Side-chain substitutions in a minibinder against gentisate 1,2-dioxygenase

The target was gentisate 1,2-dioxygenase from Pseudomonadota, an enzyme that opens the aromatic ring of gentisate. Its binding site comprised an exposed strand edge, the loop following it and a helix near the N-terminus.

Target sequence: MLHDLTRMGDADEWDGYKMRYVNPVTGGYPMPSMGAFLQLLPKGFSSRVARTTDSTIYHVVEGSGQVTIGNEIFTFSAKDIFVVPTWHGVSFQTTQDTVLFSFSDRPVQEALGLFREARY

Starting minibinder, 94 residues: HRRPHHAVAEYDGDRIPIDLEVDDRTVDVTVRFRGKTFRDRIKLRPSSSSEMLLIPFRLDGILFFLPISVSPDNDVRIVLIAENGEELPVTFLN

The predicted pose of the binder on its target:
């Protein structure tokens, strides 16, 4: 499935191939309070650093590598769960093709005008 | 400025027409399969970069996933995926 997403364009330098789940009834986020995302990071991908004001929970569906959160580096593999808190820098360095599922309070942040993003 | 896209996929011998209309802020999607119709209007985020969306929907009891990539120039790329994981190549007609 996701390995063919390179037909969708080049990988984004921060997110790889990151898809926002759409509620098919409303056309918006799955829930008013929660956004969900599916993200492919190719083997050997080294992302740039980003920060966002939402808090995000990541589930590693498959793959392996390292995630840097703030000043700490964590090794991850399939079935791991980790949290990126509000406004922490995050970057990924994968050792295998990696699929991440994530969800966050981004819809709340956006609805209140509080969402901010920095890309370095 | 709206741009129409007309495409077709095939599943189990049946055609799946896919119609997309894209402007700077919305994507209108219509998918037809076995006499059933899925429609959705999706608001794009304000952004100078490409946005990638994943739309799950059910037609005739079958769950489909439609990844859509929209570039800042309103170029569109899609793949249609059936719930068994089969990627259904999409042919644009225009």
């Amino acid at each position: 499935m996701l390995h063919d997403l390179t037909r969708m364009g080049d990988a984004d330098e921060w997110d790889g191939y990151k898809m926002r789940y759409v509620n098919p009834v409303t056309g918006g986020y799955p829930m008013p309070s929660m956004g969900a995302f599916l993200q492919l990071l190719p083997k050997g991908f080294s992302s740039r650093v980003a920060r966002t004001t939402d808090s995000t929970i990541y589930h590693v569906v498959e793959g392996s590598g390292q995630v840097t959160i703030g000043n700490e580096i964590f090794t991850f593999s399939a079935k791991d769960i980790f949290v990126v808190p509000t406004w922490h820098g995050v970057s990924f360095q994968t050792t295998q093709d990696t699929v991440l599922f994530s969800f966050s309070d981004r819809p709340v942040q956006e609805a209140l005008g509080l969402f901010r993003e920095a890309r370095y | 400025h709206r741009r129409p896209h007309h495409a077709v996929a095939e599943y189990d011998g049946d055609r799946i027409p896919i119609d997309l209309e894209v402007d700077d802020r919305t994507v209108d999607v219509t998918v037809r399969f076995r006499g059933k119709t899925f429609r959705d209007r999706i608001k794009l985020r304000p952004s100078s970069s490409s946005e990638m969306l994943l739309i799950p929907f059910r037609l005739d009891g079958i769950l489909f996933f439609l990844p859509i990539s929209v570039s800042p120039d309103n170029d569109v790329r899609i793949v249609l995926i059936a719930e068994n994981g089969e990627e259904l190549p999409v042919t644009f007609l225009n």

Every structure and binding effect described here was computed rather than measured.

In the starting design, binder Met52 and Leu54 made backbone hydrogen bonds with target Arg20 and Val22, pairing the two strands. Binder Phe38, Asp40 and Ile42 lay against the target loop around Pro24, while binder Ser69, Arg77 and Val79 gathered around Met8 of the target helix. Each candidate was made from the running best, initially this design.

1. The predicted affinity of the L53I/P67F variant, set against the running best, came out far behind. Binder Leu53 had rested on target Val22, and binder Pro67 on target Leu5 and Met19, but the variant could not be placed reliably. A phenyl ring may have been too large for the proline's space, or isoleucine's branching may have disturbed the paired strand. The two effects could not be separated.

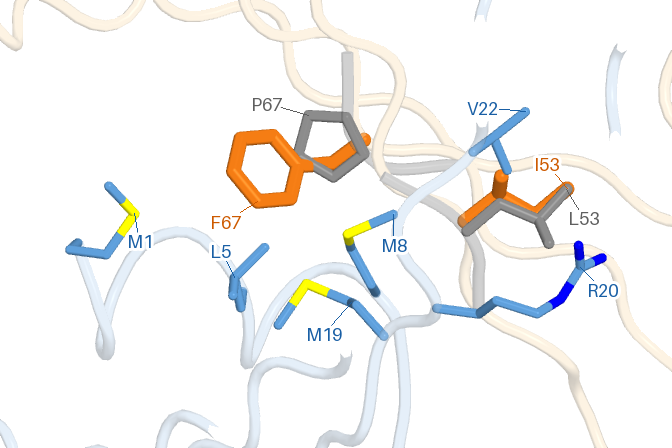
Binder substitutions L53I/P67F near target Leu5, Met8, Met19 and Val22, with old side chains gray, new ones orange and target residues blue. Throughout, dashed lines are the polar contacts of just the one model drawn; the text follows the consensus of the predictions, so the two can differ.

2. Versus the running best, S69K was predicted to bind better. Binder Ser69 had simply touched target Met8. Lysine kept that contact and added a hydrogen bond to the Met8 backbone, and binder Pro67 also reached Met8. Lysine's length probably let its carbon chain lie along the methionine while its amino group found the backbone carbonyl. S69K was carried forward.

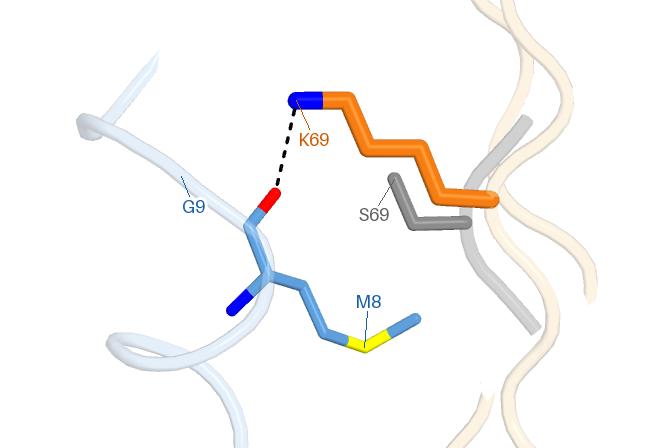
Binder substitution S69K beside target Met8 and Gly9.

3. The L54F variant was modelled as a worse binder than the running best. Binder Leu54 had nestled against target Met19, Tyr21 and Leu38. Phenylalanine preserved these contacts and the strand pairing, and also reached target Met1, but binder Asp40 lost its hydrogen bond to target Gly27. Accommodating the larger ring may have shifted the binder, at a cost the extra contact did not repay.

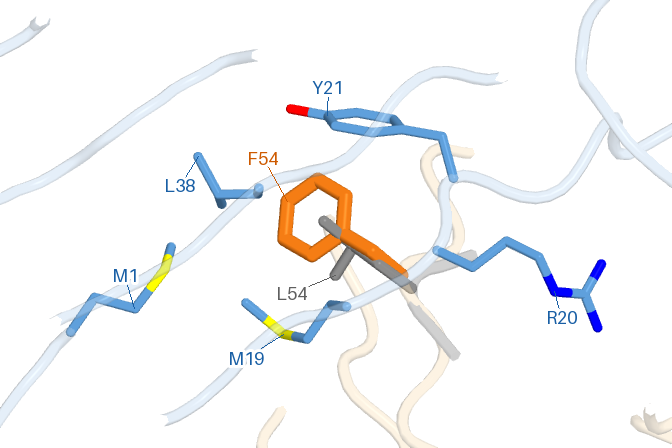
Binder substitution L54F among target Met1, Met19, Tyr21 and Leu38.

4. Relative to the running best, L54E/V79Y made the design a far poorer binder in the prediction. No reliable complex emerged. Glutamate put a charge where binder Leu54 had met a largely nonpolar surface, and tyrosine added bulk where binder Val79 had touched target Met8. Burying an unpaired carboxylate is costly and was a plausible cause, though the tyrosine could have contributed.

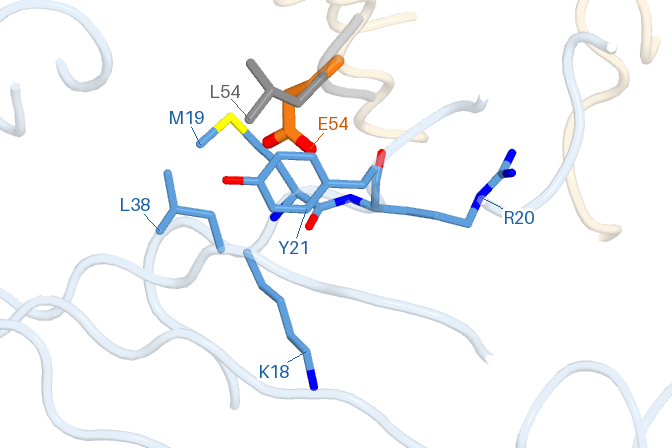
Binder substitution L54E, laid onto the earlier design's pose, near target Met19, Tyr21 and Leu38.

5. Versus the running best, the M52V/R77P variant was expected to be much the weaker binder. Binder Met52 had contacted target Met8 and Met19, while binder Arg77 had touched Met8 and hydrogen-bonded to the backbone of target Arg7. The variant's position on the target was uncertain. Valine has less reach than methionine and proline tends to disrupt strands, so either could have been responsible.

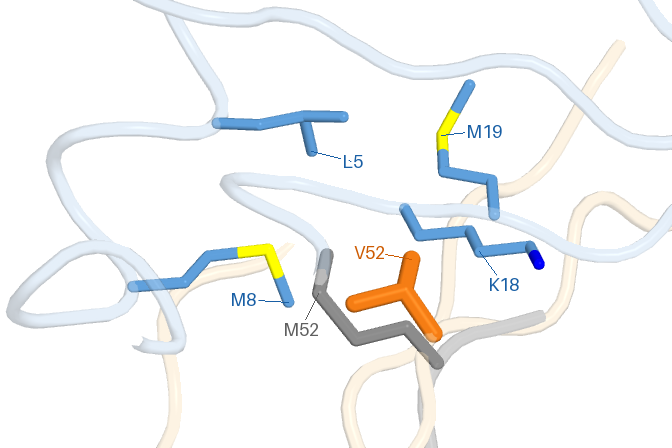
Binder substitution M52V near target Leu5, Met8, Lys18 and Met19.

6. The computed affinity of the F38M/R45E variant came out about even with the running best. Binder Phe38 had leaned on target Pro24, whereas methionine found no lasting partner. Binder position 45 exchanged one like-charge neighbour, target Arg106, for another, Glu110, and binder Glu51 moved its salt bridge from target Arg20 to Lys18. Reversing a charge on this mixed surface may only have traded repulsions. Neither substitution was kept.

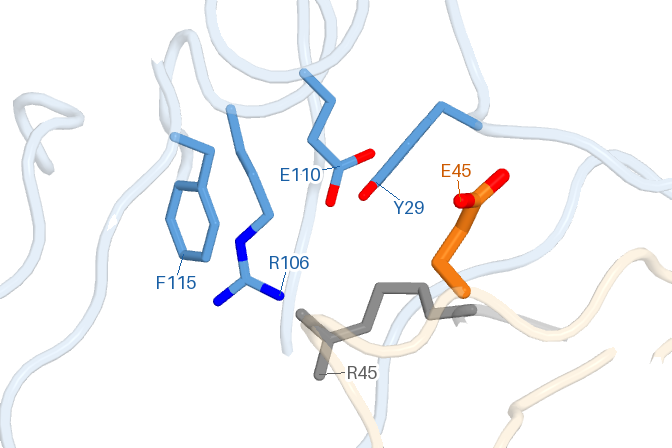
Binder substitution R45E near target Tyr29, Arg106, Glu110 and Phe115.

7. Versus the running best, M52V alone was predicted to bind far worse. Valine retained the backbone pairing with target Arg20 and the contact with Met19, but no longer reached Met8. The long, flexible methionine at binder position 52 apparently mattered because it spanned the target's strand and helix. This substitution could by itself have accounted for much of the loss in candidate 5.

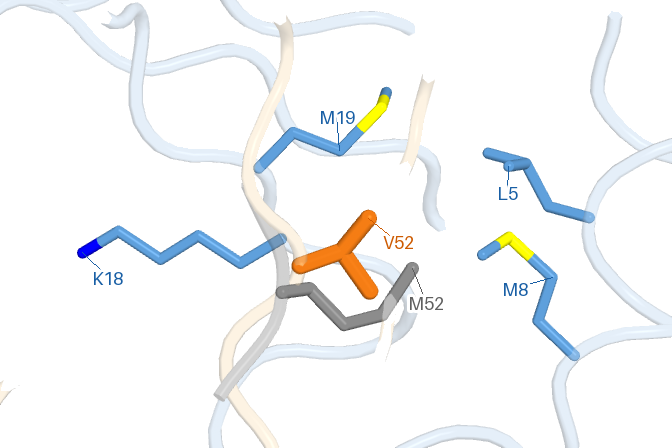
Binder substitution M52V beside target Met8 and Met19, with Leu5 and Lys18 also drawn.

8. The K69S/R77L variant was modelled as a far worse binder than the running best. It removed the binder side chains that had hydrogen-bonded to the target backbone at Met8 and Arg7, and no dependable binding arrangement was found. Because the starting design had formed an interface with Ser69, the reversion alone seemed an insufficient explanation. Arg77 probably mattered, at least when Lys69 was absent.

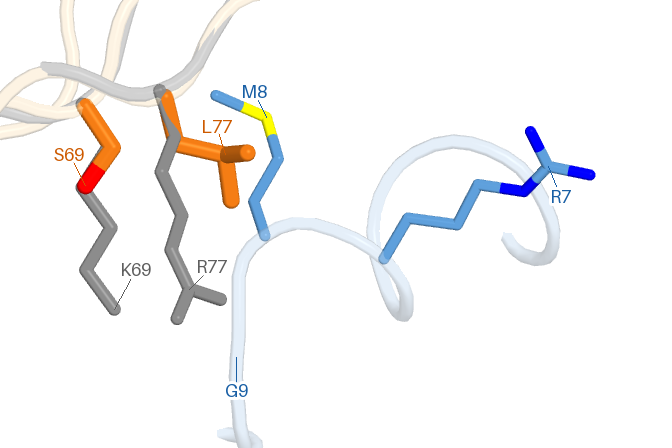
Binder substitutions K69S/R77L, laid onto the earlier design's pose, near target Arg7, Met8 and Gly9.

9. Relative to the running best, R45N/L54V gave a much poorer predicted binder. Binder Asn45 only grazed target Arg20, where the arginine had sat near target Arg106. Binder Val54 maintained the strand pairing and contacts with target Met19 and Tyr21 but fell short of Leu38, and binder Ile55 left target Val22. Underfilling the hydrophobic patch was a likely cause, although the valine was not tested alone.

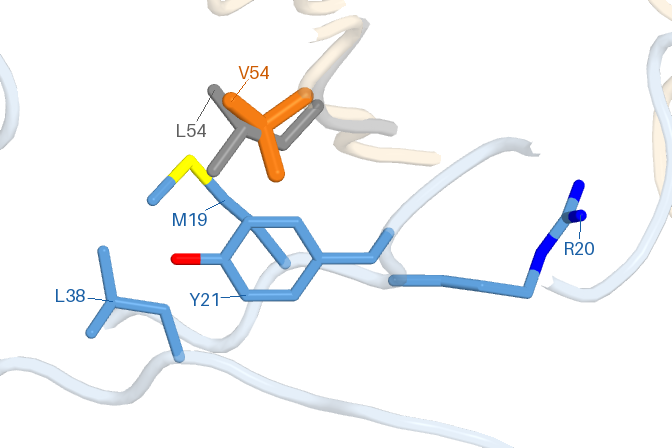
Binder substitution L54V against target Met19, Arg20, Tyr21 and Leu38.

10. Versus the running best, the K43S/V79L variant was expected to be the stronger binder. Binder position 43 bonded to target Arg20 through its backbone with either side chain. Binder Val79 had touched only target Met8, while leucine also covered Asp4 and Leu5. Elsewhere, binder Glu51 left target Arg20 for Lys18 and Phe37. Fuller packing against the helix was a plausible explanation, but neither substitution was isolated. Both were carried forward.

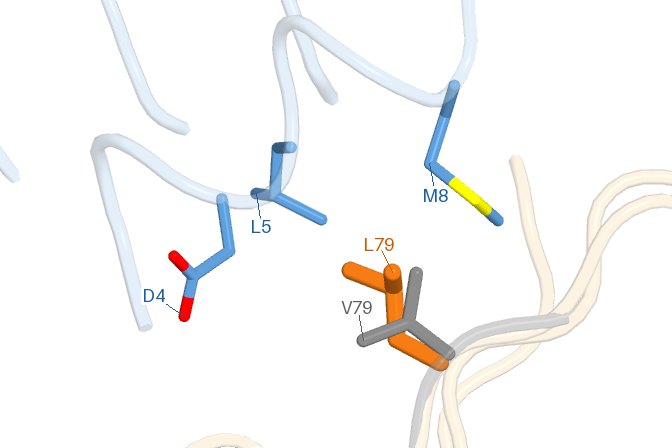
Binder substitution V79L against target Asp4, Leu5 and Met8.

11. The predicted affinity of the E87R variant, set against the running best, came out ahead. Binder Glu87 had formed a salt bridge with target Arg7 while lying close to the negative Asp4. Arginine reversed the arrangement, bridging to Asp4 and sitting near the positive Arg7, and it packed against both. Binder Leu79 also gained contact with Arg7, and binder Ser50 a hydrogen bond to target Asp15. Since a repulsion remained, the benefit may have come from better packing and geometry. E87R was kept.

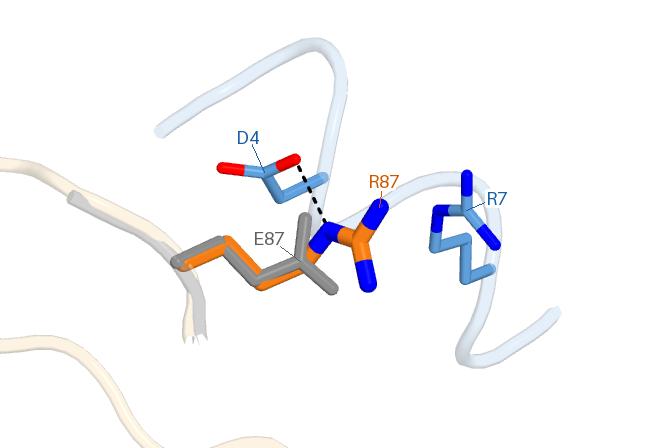
Binder substitution E87R beside target Asp4 and Arg7.

12. Versus the running best, L54V/L79V was computed to bind far worse. Binder position 54 again lost target Leu38, and position 79 lost target Leu5 and Arg7. Binder Ser50 also gave up hydrogen bonds to target Asp15 and Arg119. Shortening both leucines probably loosened the fit on strand and helix alike, consistent with candidates 9 and 10, though each one's share was unknown.

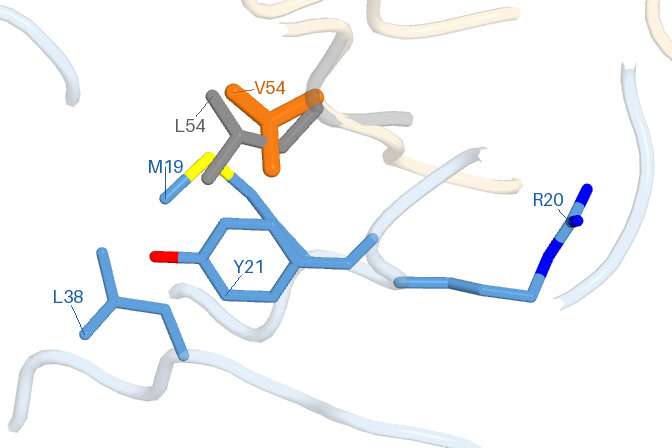
Binder substitution L54V with target Met19, Arg20, Tyr21 and Leu38.

13. The R45L variant was modelled as about as good a binder as the running best. Arginine and leucine at this binder loop position both merely brushed target Tyr29 and Glu110. With so little contact, exchanging a charged side chain for a nonpolar one apparently changed little. Arg45 stayed.

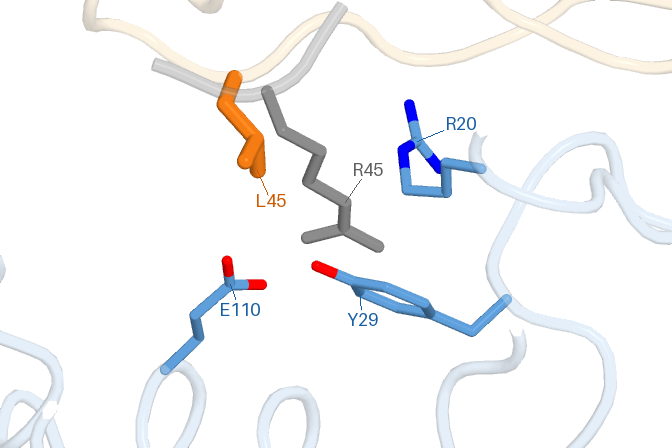
Binder substitution R45L near target Arg20, Tyr29 and Glu110.

14. Relative to the running best, E51Q left the design a roughly equivalent binder in the prediction. Binder Glu51 had formed salt bridges with target Lys18 and Arg106 and touched Phe37, whereas glutamine held no consistent contact. Relief from repulsion by target Asp15, or new packing of binder Phe65 and Pro67 on the target's N-terminal segment, may have compensated. Exposed salt bridges also often contribute little. Glu51 was retained.

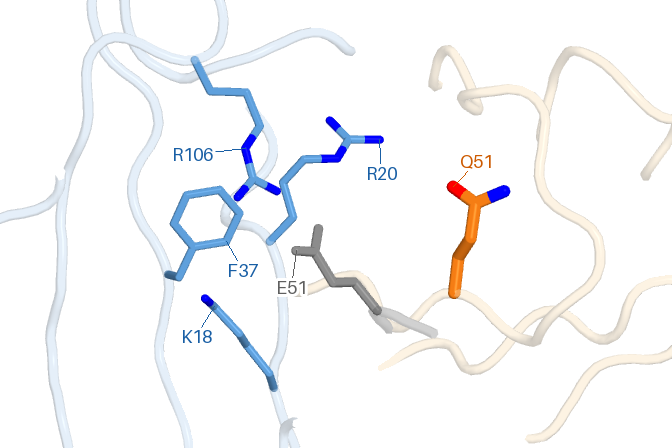
Binder substitution E51Q near target Lys18, Arg20, Phe37 and Arg106.

15. Versus the running best, the D40L/I81F variant was expected to be the stronger binder. At binder position 40, leucine gave up aspartate's hydrogen bond to target Gly27 but lay against both Pro24 and Gly27. Binder Phe81 kept isoleucine's contact with target Met1 and extended to Asp4. Broader nonpolar coverage may have outweighed losses elsewhere, including the contact of binder Leu54 with target Leu38. The credit could not be divided, and both were carried forward.

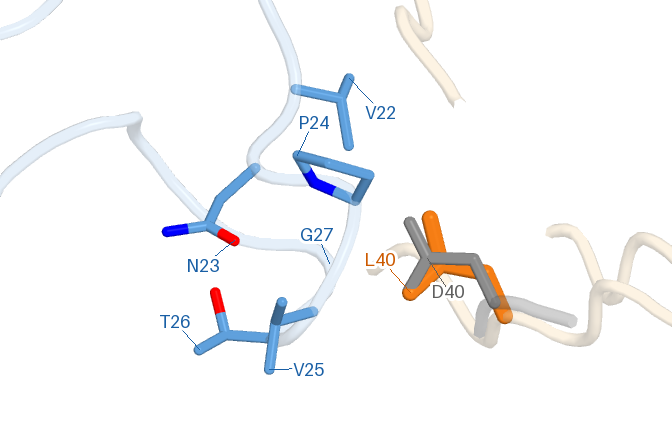
Binder substitution D40L beside the target loop from Val22 to Gly27.

16. The computed affinity of the L53V/L79K variant came out far behind that of the running best. Binder position 53 still touched target Val22, but Lys79 kept only Met8 from leucine's footprint on target Asp4, Leu5, Arg7 and Met8. Binder Ser47 and Ser50 also lost contacts. A charged side chain probably suited this helix face poorly, although a contribution from L53V could not be excluded.

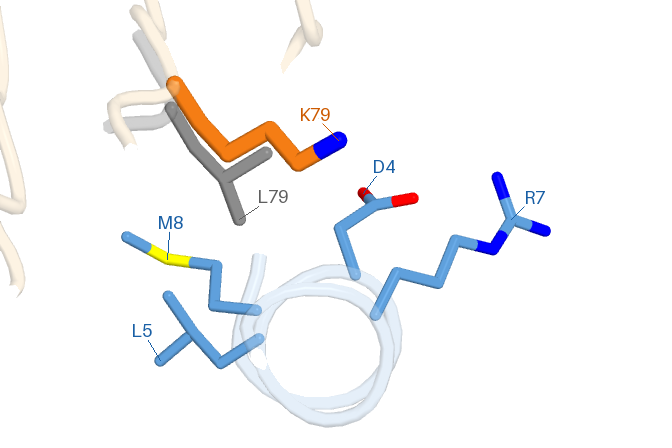
Binder substitution L79K against target Asp4, Leu5, Arg7 and Met8.

The best design overall was candidate 15, which carried D40L/K43S/S69K/V79L/I81F/E87R. It was predicted to bind far better than the starting design, and its interface was modelled with confidence.

Final sequence: HRRPHHAVAEYDGDRIPIDLEVDDRTVDVTVRFRGKTFRLRISLRPSSSSEMLLIPFRLDGILFFLPIKVSPDNDVRILLFAENGERLPVTFLN

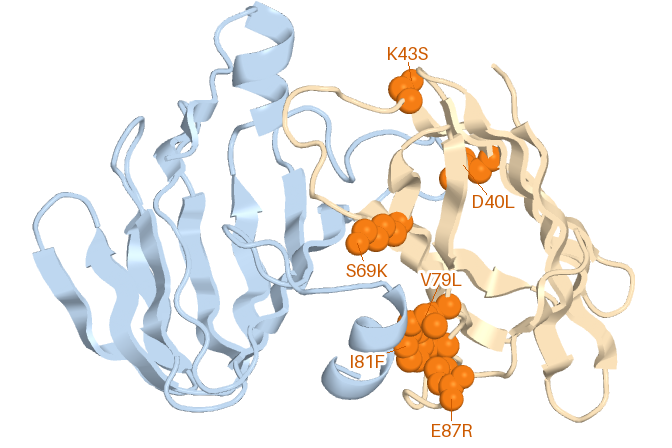
The whole final complex, with the target pale blue, the binder pale orange and side chains that differ from the start as orange spheres.

For this target, the predictions favored a binder strand paired with the edge from target Lys18 to Val22 and carrying closely fitted hydrophobic side chains. Methionine at binder position 52 linked target Met19 to Met8, and leucine at 54 sat on Met19 and Tyr21. Backbone pairing was not enough, since Val52 and Phe54 each preserved it and still lowered predicted affinity.

Along the target helix, the predictions favored long side chains with polar tips: lysine at binder position 69 for the backbone of target Met8, arginine at 87 for target Asp4, and probably arginine at 77. Leucine at 79, phenylalanine at 81 and, on the target loop, leucine at 40 added nonpolar coverage, though their support came only from paired substitutions. Binder positions 45 and 51 each tolerated the loss of their charge.

The clearest changes to avoid were shortening binder position 52 and enlarging 54. Paired substitutions also argued, less directly, against valine or glutamate at 54, lysine or tyrosine at 79, phenylalanine at 67, and proline or leucine at 77.